# Side-chain replacements in a nanobody against a Bartonella bovis phage related protein

The target is a phage related protein from Bartonella bovis.

Target sequence: MSNVIPWIRFYLDDWASGTGGMTPEQRGIYIMLLICMYDKKSPVKEDFKTLARVCNCTEKKLATVVDYLIKNDKLVQTNEGLWNLRVEEELKEAAFIQEQEENYGN

Starting nanobody, numbered sequentially like the target: QVQLVESGGGLVQPGGSLRLSCAASGFTFSPDIMGWYRQAPGKQRELVARFLSSGRTYYADSVKGRFTISGDNAKNTVYLQMNSLKPEDTAVYYCNARVYDRGGGSVTGNYWGQGTQVTVSS

The two are predicted to dock like this:
């Protein structure tokens, strides 16, 4: 059943600098939305009822924080939902590394 | 120096079509996101369409199905094909380009063109 990404690379300096202006609540919601994108391996729909449960916050709080994240260019809207360019780059690198390991194992 | 140059605006009758172009120059690498915004008199500037360098797109609900954004990453150029134009599409259309740091975590550049007028009137 499960096709889960067990871990991701976490770049400490990039995270600290990129979220330095955020409250703990904004950071917590931000990282959970990124996890949703990593888990799905694609943009997440703006279904705030579902996302609020995942983020353990109210729908109103989620909407406010998502608006902040979009305005501050941490999230970008696509036709498929909310997205993040760091997630996109990391997923491309993860796929590339897996290909190399499969080929190298010969 | 970064420059965005819009072209293709003009006067067109309702139901007509126009194709906008935006050529970006002065970038070392392709912008990560390019897109089109518009501003009608007395209104705030609003997003119309977005093109990510990965090929992903976004359209405002008001233009979905009528407008198509496309891009040529090699030329740092985006196009907006506007079909079935309506009087409410009348606005100044601005090209926008955004550059993120290498990891995609933060915007390091946000650039605007001077705008091109689109007028839809009988």
């Amino acid at each position: 059943m499960s096709n889960v990404i067990p871990w991701i690379r976490f770049y400490l300096d990039d995270w600290a600098s990129g979220t330095g202006g955020m409250t703990p609540e904004q950071r917590g919601i931000y990282i959970m939305l990124l996890i949703c994108m990593y888990d799905k391996k694609s943009p997440v729909k703006e279904d705030f009822k579902t996302l609020a449960r995942v983020c353990n916050c109210t729908e109103k709080k989620l909407a406010t924080v998502v608006d902040y994240l979009i305005k501050n260019d941490k999230l970008v809207q696509t036709n498929e939902g909310l997205w993040n360019l760091r997630v996109e780059e990391e997923l491309k690198e993860a796929a590339f590394i897996q290909e190399q390991e499969e080929n190298y194992g010969n | 120096q970064v420059q965005l140059v819009e072209s293709g605006g003009g006067l067109v009758q309702p139901g007509g079509s126009l194709r906008l172009s935006c050529a970006a120059s002065g970038f070392t690498f392709s912008p990560d996101i390019m897109g089109w915004y518009r501003q009608a008199p007395g209104k705030q500037r609003e997003l119309v369409a977005r093109f990510l360098s990965s090929g992903r797109t976004y359209y405002a609900d008001s233009v979905k199905g009528r407008f198509t954004i496309s891009g040529d990453n090699a030329k740092n150029t985006v196009y907006l094909q506007m079909n079935s134009l309506k009087p409410e599409d009348t606005a100044v259309y601005y090209c926008n380009a955004r550059v993120y740091d290498r990891g995609g975590g933060s915007v390091t550049g946000n650039y605007w063109g001077q705008g091109t007028q689109v007028t839809v009137s009988s």

Every structure and binding outcome here is computed, and none has been measured.

## CDR2 and the target segment from V76 to E80

The first design makes the replacement R56Y in CDR2, where the arginine rests against target P43 and forms a salt bridge with target E80. Predicted affinity is maintained, so the starting nanobody remains the current lead. The tyrosine lies across target P43, T78, E80 and W83, and this broader contact probably offsets the lost charge pair.

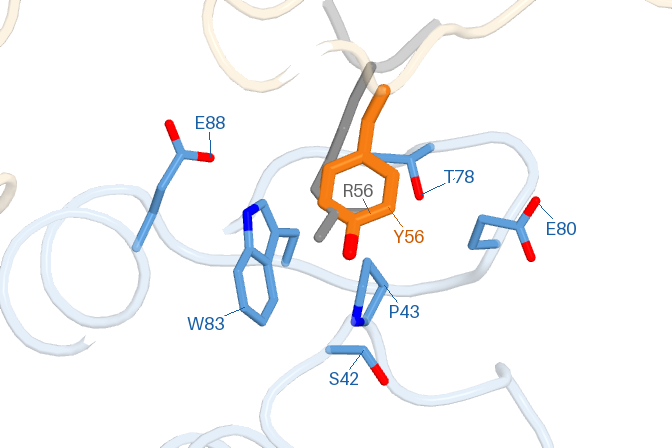
R56Y beside target P43, T78, E80 and W83, with the old side chain gray, the new one orange and target residues blue. The close-ups each come from a single predicted structure, whose polar contacts are dashed; the text counts only contacts that most of the models share.

The next design pairs Y58N with S106Y. Y58 lies against target Q77 and T78, while S106, in CDR3, hydrogen-bonds to target K74. Modelled binding is much weaker, and no reliable complex emerges. Losing the ring at 58 or crowding position 106 could each be responsible.

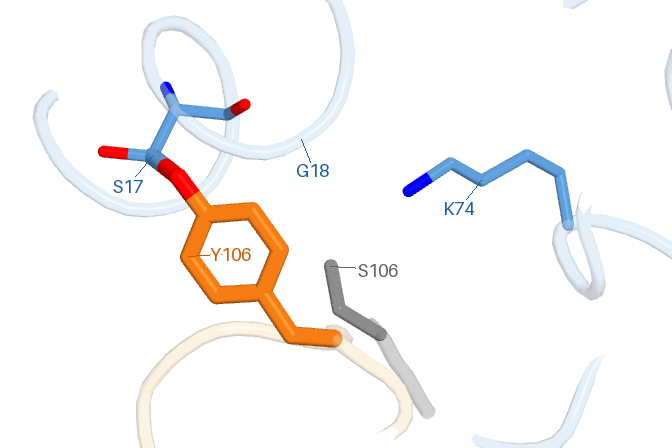
S106Y near target S17, G18 and K74.

R50I, R56M, Y58F and G104Q then enter together. Besides the contacts of R56 and Y58, they involve R50, which touches target V76 and hydrogen-bonds to the Q77 backbone, and G104, whose backbone bonds to that of target R86. This binder is predicted to be a far weaker hit than the current lead. Its placement is uncertain, although the loss of several polar side-chain groups is a plausible cause.

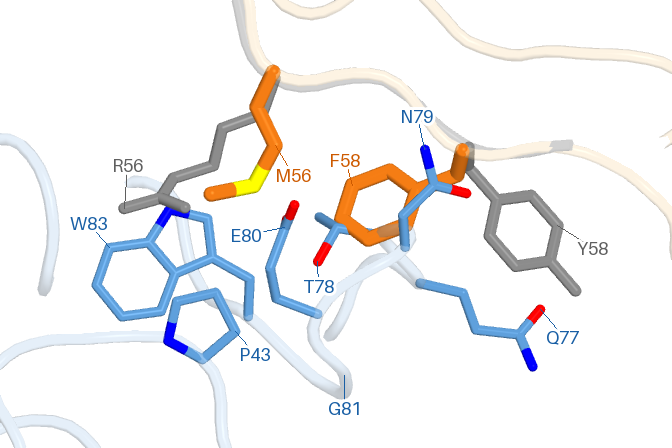
Y58F and R56M, laid onto the earlier pose, near target P43, Q77, T78 and E80.

Another design combines S54K, R56W, Y58N and R98H. S54 hydrogen-bonds to target E88, R56 and R98 pair with target E80 and D73, and Y58 covers target Q77 and T78. Against the current lead, it likely loses on predicted binding by a wide margin. No dependable pose is found, perhaps because both salt-bridging arginines go along with the ring at 58.

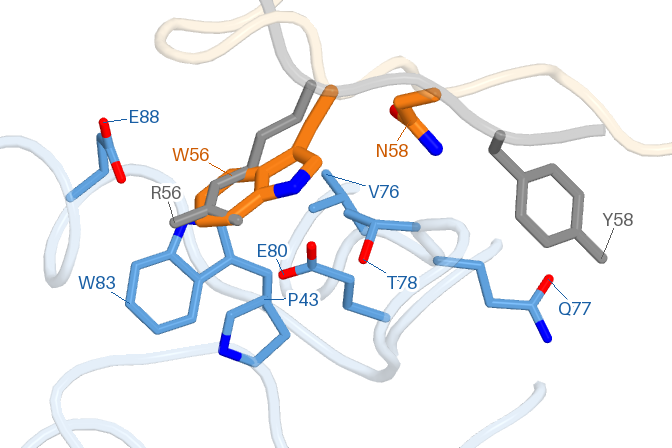
R56W and Y58N near target P43, Q77, T78, E80 and W83.

T57V alters a threonine that hydrogen-bonds to target N79 through both backbone and side chain. The variant is predicted to behave like the current lead and is not adopted. Valine has a similar shape and keeps the bond between the two backbones, which suggests that the hydroxyl is dispensable.

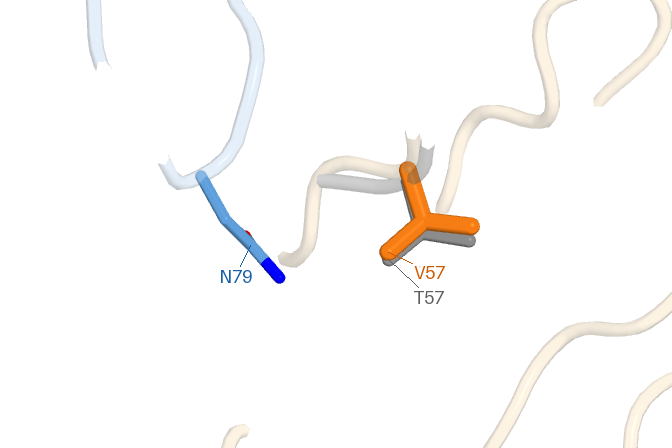
T57V beside target N79.

I33V and Y58F trim the CDR1 isoleucine that sits against target V76 and L85 and the tyrosine over target Q77 and T78. Computed affinity worsens. F58 keeps the ring contacts, whereas V33 only grazes L85. Thinner hydrophobic contact at 33 is a reasonable explanation, though the missing hydroxyl at 58 may also contribute.

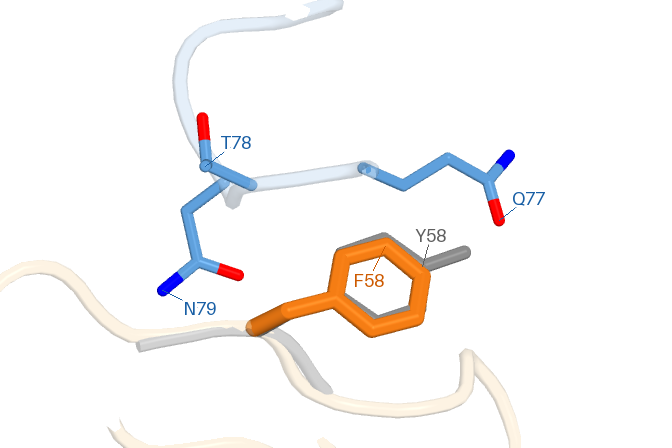
Y58F beside target Q77, T78 and N79.

R50L, R56Y, Y58P and S106R replace the binder's partners for target V76 and Q77, P43 and E80, Q77 and T78, and K74, respectively. Binding is expected to be much weaker, with no trustworthy arrangement of the two proteins. Since R56Y is tolerated alone, suspicion falls on the others. Proline, for example, lacks a backbone amide hydrogen and could distort the strand.

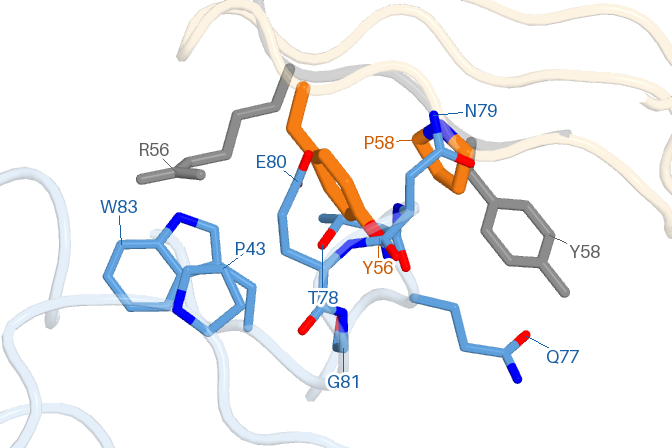
R56Y and Y58P, laid onto the earlier pose, near target P43, Q77, T78 and W83.

## The loops around target D73, K74 and L85

The following design carries S54D, Y100H, G104S and S106F. Y100 hydrogen-bonds to the backbone of target D73 and leans on L85, while S54, G104 and S106 bond to target E88, R86 and K74. The binder is a far weaker predicted hit than the current lead and cannot be placed with confidence. An aspartate near E88 could be repelled, and the CDR3 replacements could disturb that loop's fit.

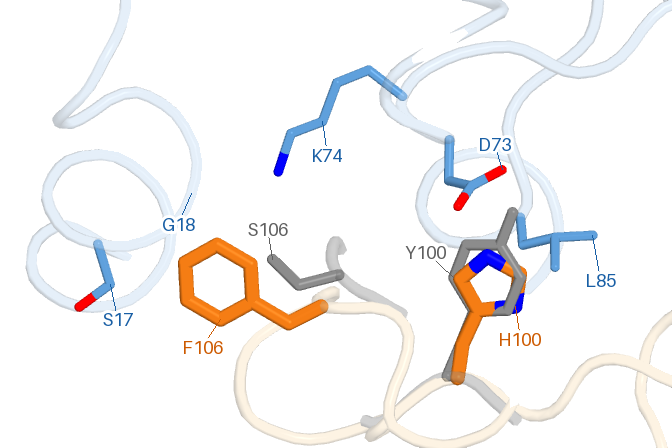
S106F and Y100H near target D73, K74 and L85.

L52R, Y59M, G105S and S106N come next. L52 skims target V76, T78, W83, L85 and E88, G105 skims target K74 and R86, the Y59 backbone bonds to target N79, and S106 bonds to target K74. The design likely loses heavily to the current lead on modelled binding. Without a settled pose the cause is unclear, but arginine at 52 would bring a charge into largely nonpolar surroundings.

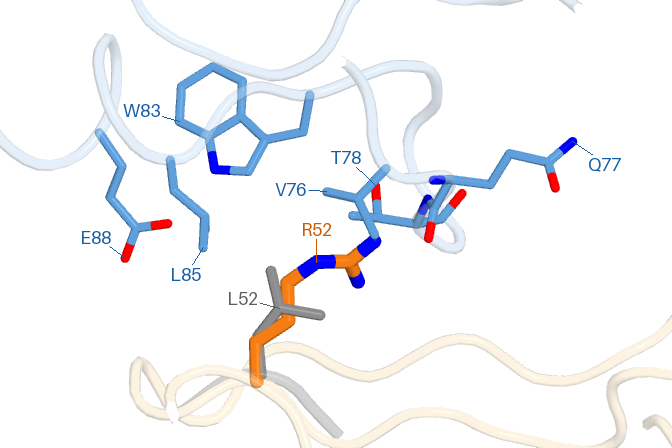
L52R, laid onto the earlier pose, near target V76, W83, L85 and E88.

I33V, R50N and L52V shorten the side chains gathered around target V76, and the accompanying S106R replaces the serine bonded to target K74. The variant behaves as a compromised binder in the prediction. The shortened residues only brush the target, the bond to the Q77 backbone disappears, and R106 finds no stable partner. Binder V107 also leaves target D73, so a generally looser fit seems to be the cost.

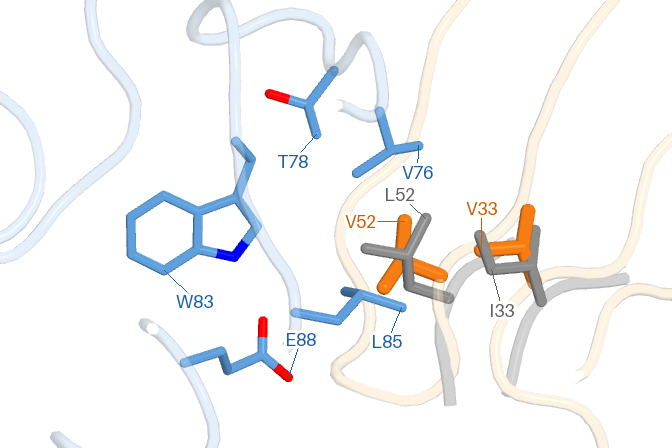
L52V and I33V near target V76, W83 and L85.

R98K exchanges the arginine that forms a salt bridge with target D73 for another basic residue. Predicted affinity improves, and this design becomes the current lead. Lysine keeps the salt bridge and also nestles against D73, as binder Y100 now does. Its slimmer tip may let the two residues settle closer around the aspartate.

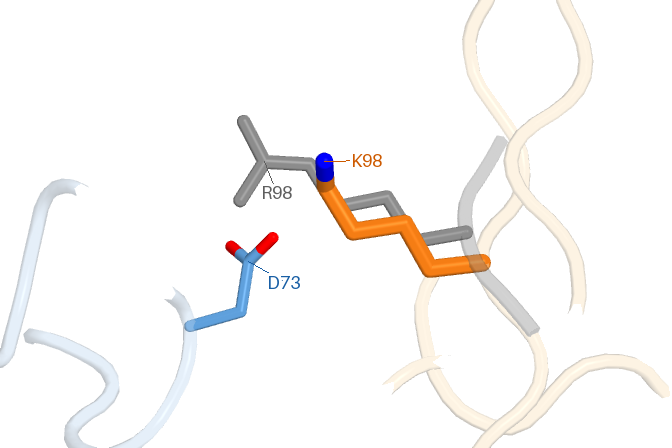
R98K beside target D73.

## CDR3 and the flanking contacts

On this background come R56Y, G105F, S106G and T108I. R56 contacts target P43, T78 and E80, the G105 backbone and S106 both bond to target K74, and T108 has no lasting contact. Modelled binding is stronger, and all four pass into the current lead.

F105 keeps the backbone bond and fits among target F10, D14, W15, Y30 and L34, a mostly aromatic and aliphatic pocket well suited to a phenyl ring. Y56 again reaches target W83, G106 loses the serine's bond, and I108 stays off the target. Elsewhere, binder D32 gains a salt bridge with target R86 and Y58 a hydrogen bond to Q77, while S54 releases E88. Filling the pocket is an attractive explanation, but no design isolates it.

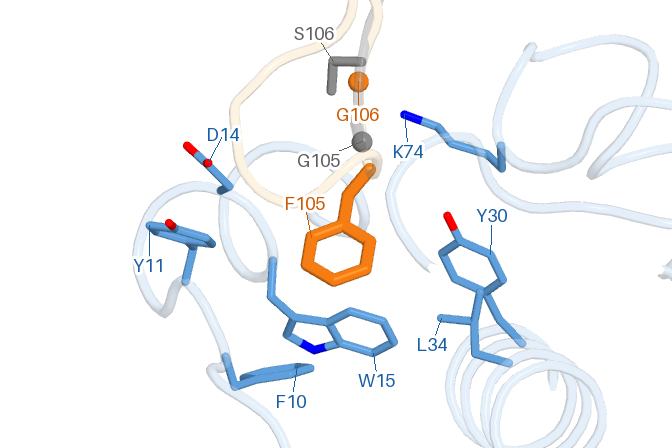
G105F and S106G near target F10, D14, W15, Y30, L34 and K74.

Y59M, R102Y, G104Y and F105Y follow. The backbones of Y59 and G104 bond to target N79 and N84, R102 touches target Y11, pairs with D14 and bonds to R86, and F105 fills the pocket. This binder is predicted to be a weaker hit than the current lead. M59 keeps its backbone bond, but CDR3 rearranges: Y104 takes over much of the pocket, Y105 moves to target S17, and Y102 shifts toward target L85 and E89. The salt bridges from binder 102 and D32 are lost, which may outweigh the added aromatic contact.

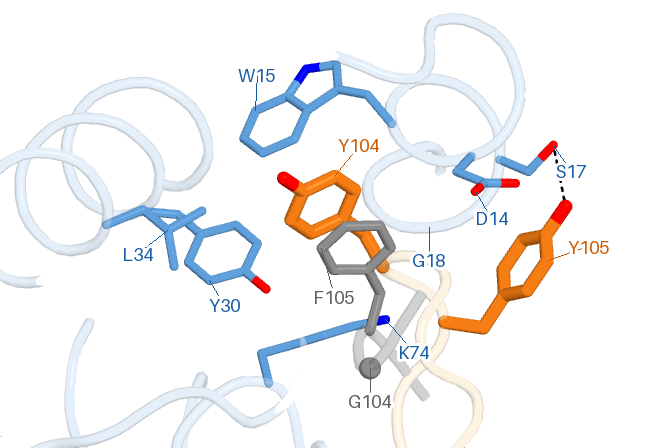
F105Y and G104Y, with the old binder laid onto the new pose, near target D14, W15, S17, Y30 and L34.

R50Q, Y58S, D101R and F105V affect both ends of the interface. R50 and Y58 hold target Q77 and its neighbours, D101 sits against target D14 and bonds to R86 through its backbone, and F105 occupies the pocket. The design likely loses badly to the current lead on computed binding, and its pose is unresolved. Any benefit from placing a positive charge near D14 may be swamped by removing the rings at 58 and 105.

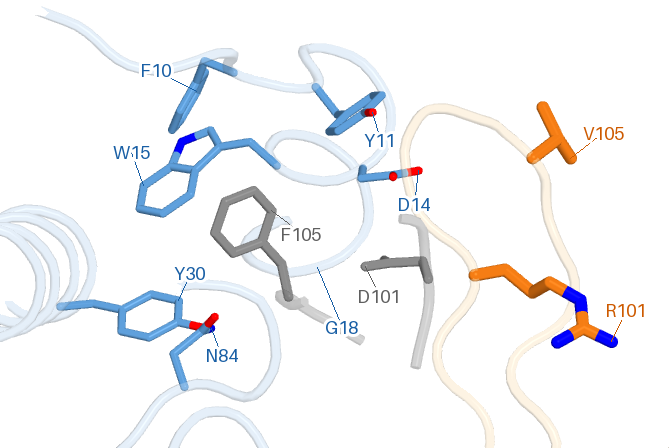
F105V and D101R, laid onto the earlier pose, near target F10, D14, W15 and Y30.

Y56R and G103Y replace the tyrosine spanning target P43, T78, E80 and W83 and a glycine whose backbone bonds to target D14. The variant is modelled as a poorer binder. R56 regains the E80 salt bridge but covers less surface, and Y103 touches D14 without the bond. Binder D32 and Y100 both lose their links to target R86. Because arginine and tyrosine tie earlier at 56, G103Y is the likelier cause, though the background now differs.

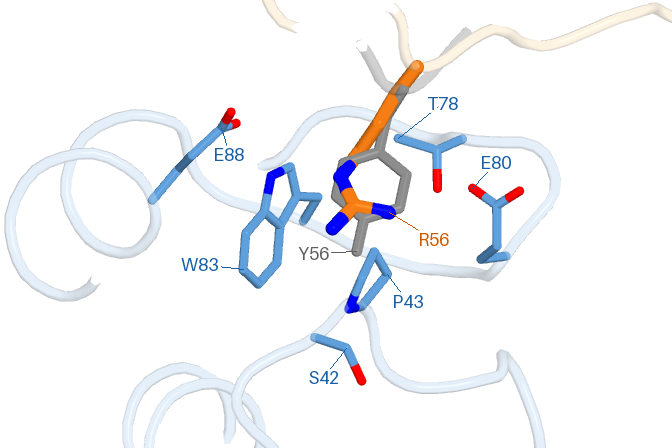
Y56R near target P43, T78, E80 and W83.

A further design makes I33S, Y56W, Y58F and D101E. I33 meets target V76 and L85, Y56 spans the patch from target P43 to W83, Y58 bonds to target Q77, and D101 adjoins target D14 and R86. Predicted affinity worsens sharply. S33 and E101 fall out of contact, W56 misses W83, and both F58 and binder R50 lack their hydrogen bonds to Q77. The damage appears to be spread across the interface.

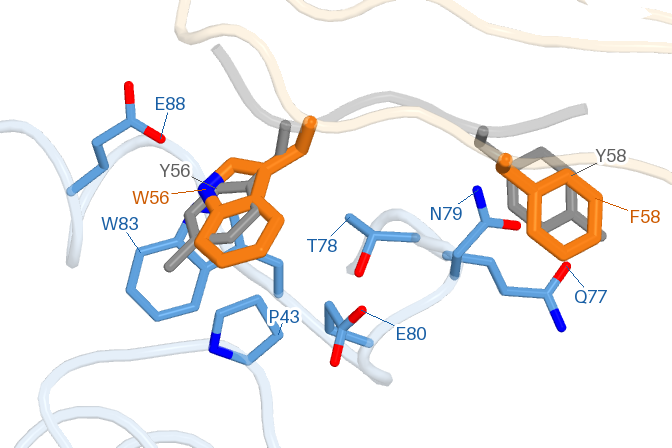
Y56W and Y58F near target P43, Q77, T78, E80 and W83.

G106S and N110D alter a glycine that just reaches target K74 and an asparagine with no persistent contact. Computed binding is stronger, and the pair joins the current lead. S106 restores the hydrogen bond to K74, suggesting that a small polar side chain suits this spot. D110 stays away from the target, so the contacts do not explain any share it has in the gain.

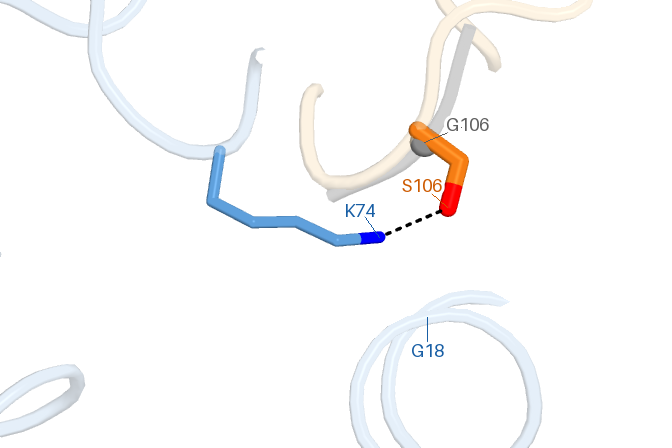
G106S beside target G18 and K74.

D101E and G104S modify the aspartate beside target D14 and R86 and the glycine whose backbone bonds to target N84. The binder is expected to be a far weaker hit than the current lead. E101 again disengages, S104 lies only loosely near D14 and R86, and binder D32 and Y100 lose their links to R86. Although both replacements are chemically modest, the loop seems to need a precise shape here.

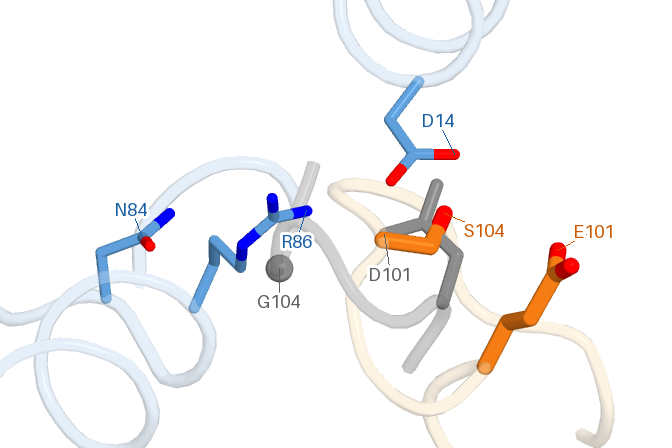
G104S and D101E near target D14, N84 and R86.

D32L, R50Q, Y56K and F105P replace the salt-bridge partner of target R86, the arginine bonded to target Q77, the ring beside target W83 and the ring in the pocket. Against the current lead, this design likely loses by a large margin on predicted binding. No credible complex forms, plausibly because several anchors vanish at once.

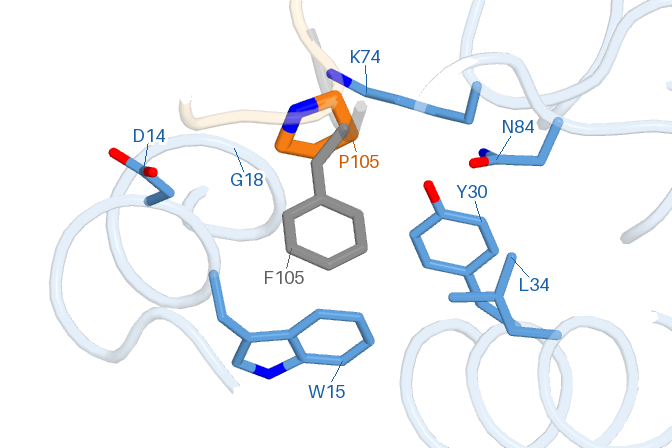
F105P near target D14, W15, Y30, L34 and K74.

## The interface as a whole

The best design carries R56Y, R98K, G105F, T108I and N110D, with serine back at 106. It is predicted to bind far better than the starting nanobody, through a confidently modelled interface.

Final sequence: QVQLVESGGGLVQPGGSLRLSCAASGFTFSPDIMGWYRQAPGKQRELVARFLSSGYTYYADSVKGRFTISGDNAKNTVYLQMNSLKPEDTAVYYCNAKVYDRGGFSVIGDYWGQGTQVTVSS

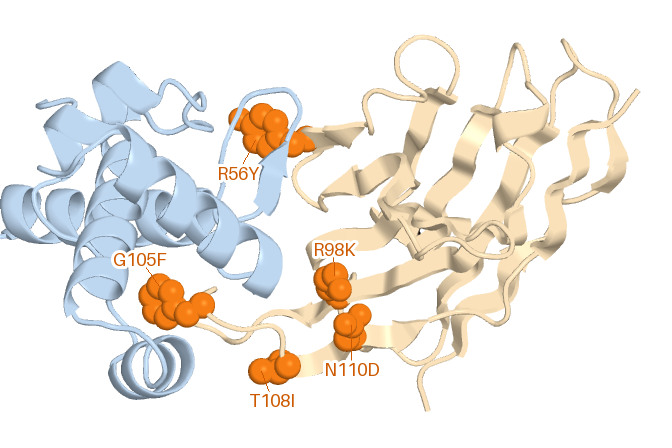
The final complex, with the target pale blue, the binder pale orange and side chains that differ from the start as orange spheres.

The predictions favor a binder that covers two nonpolar areas: the target pocket of F10, W15, Y30 and L34, filled by phenylalanine at 105, and target V76 and L85, covered by I33 and L52 with help from R50 and Y100. Along CDR2, they favor keeping R50 and Y58 for target Q77 and the backbone bonds of 57 and 59 to target N79. Position 57 tolerates valine, and arginine and tyrosine tie at 56 when compared alone.

Among the polar contacts, the favored residues are aspartate at 32 for target R86 and serine at 106 for target K74. Lysine is preferred to arginine at 98, although its salt bridge to target D73 does not persist in the final model. CDR3 fares best with D101, R102, G103 and G104 intact, their backbones bonding to target D14, N84 and R86.

The predictions argue against shortening the side chains around target V76, adding side chains at 103 or 104, placing bulk at 106, and giving up the rings at 58 or 105. These cautions come from combined replacements, so they are firmer for each region than for any single residue.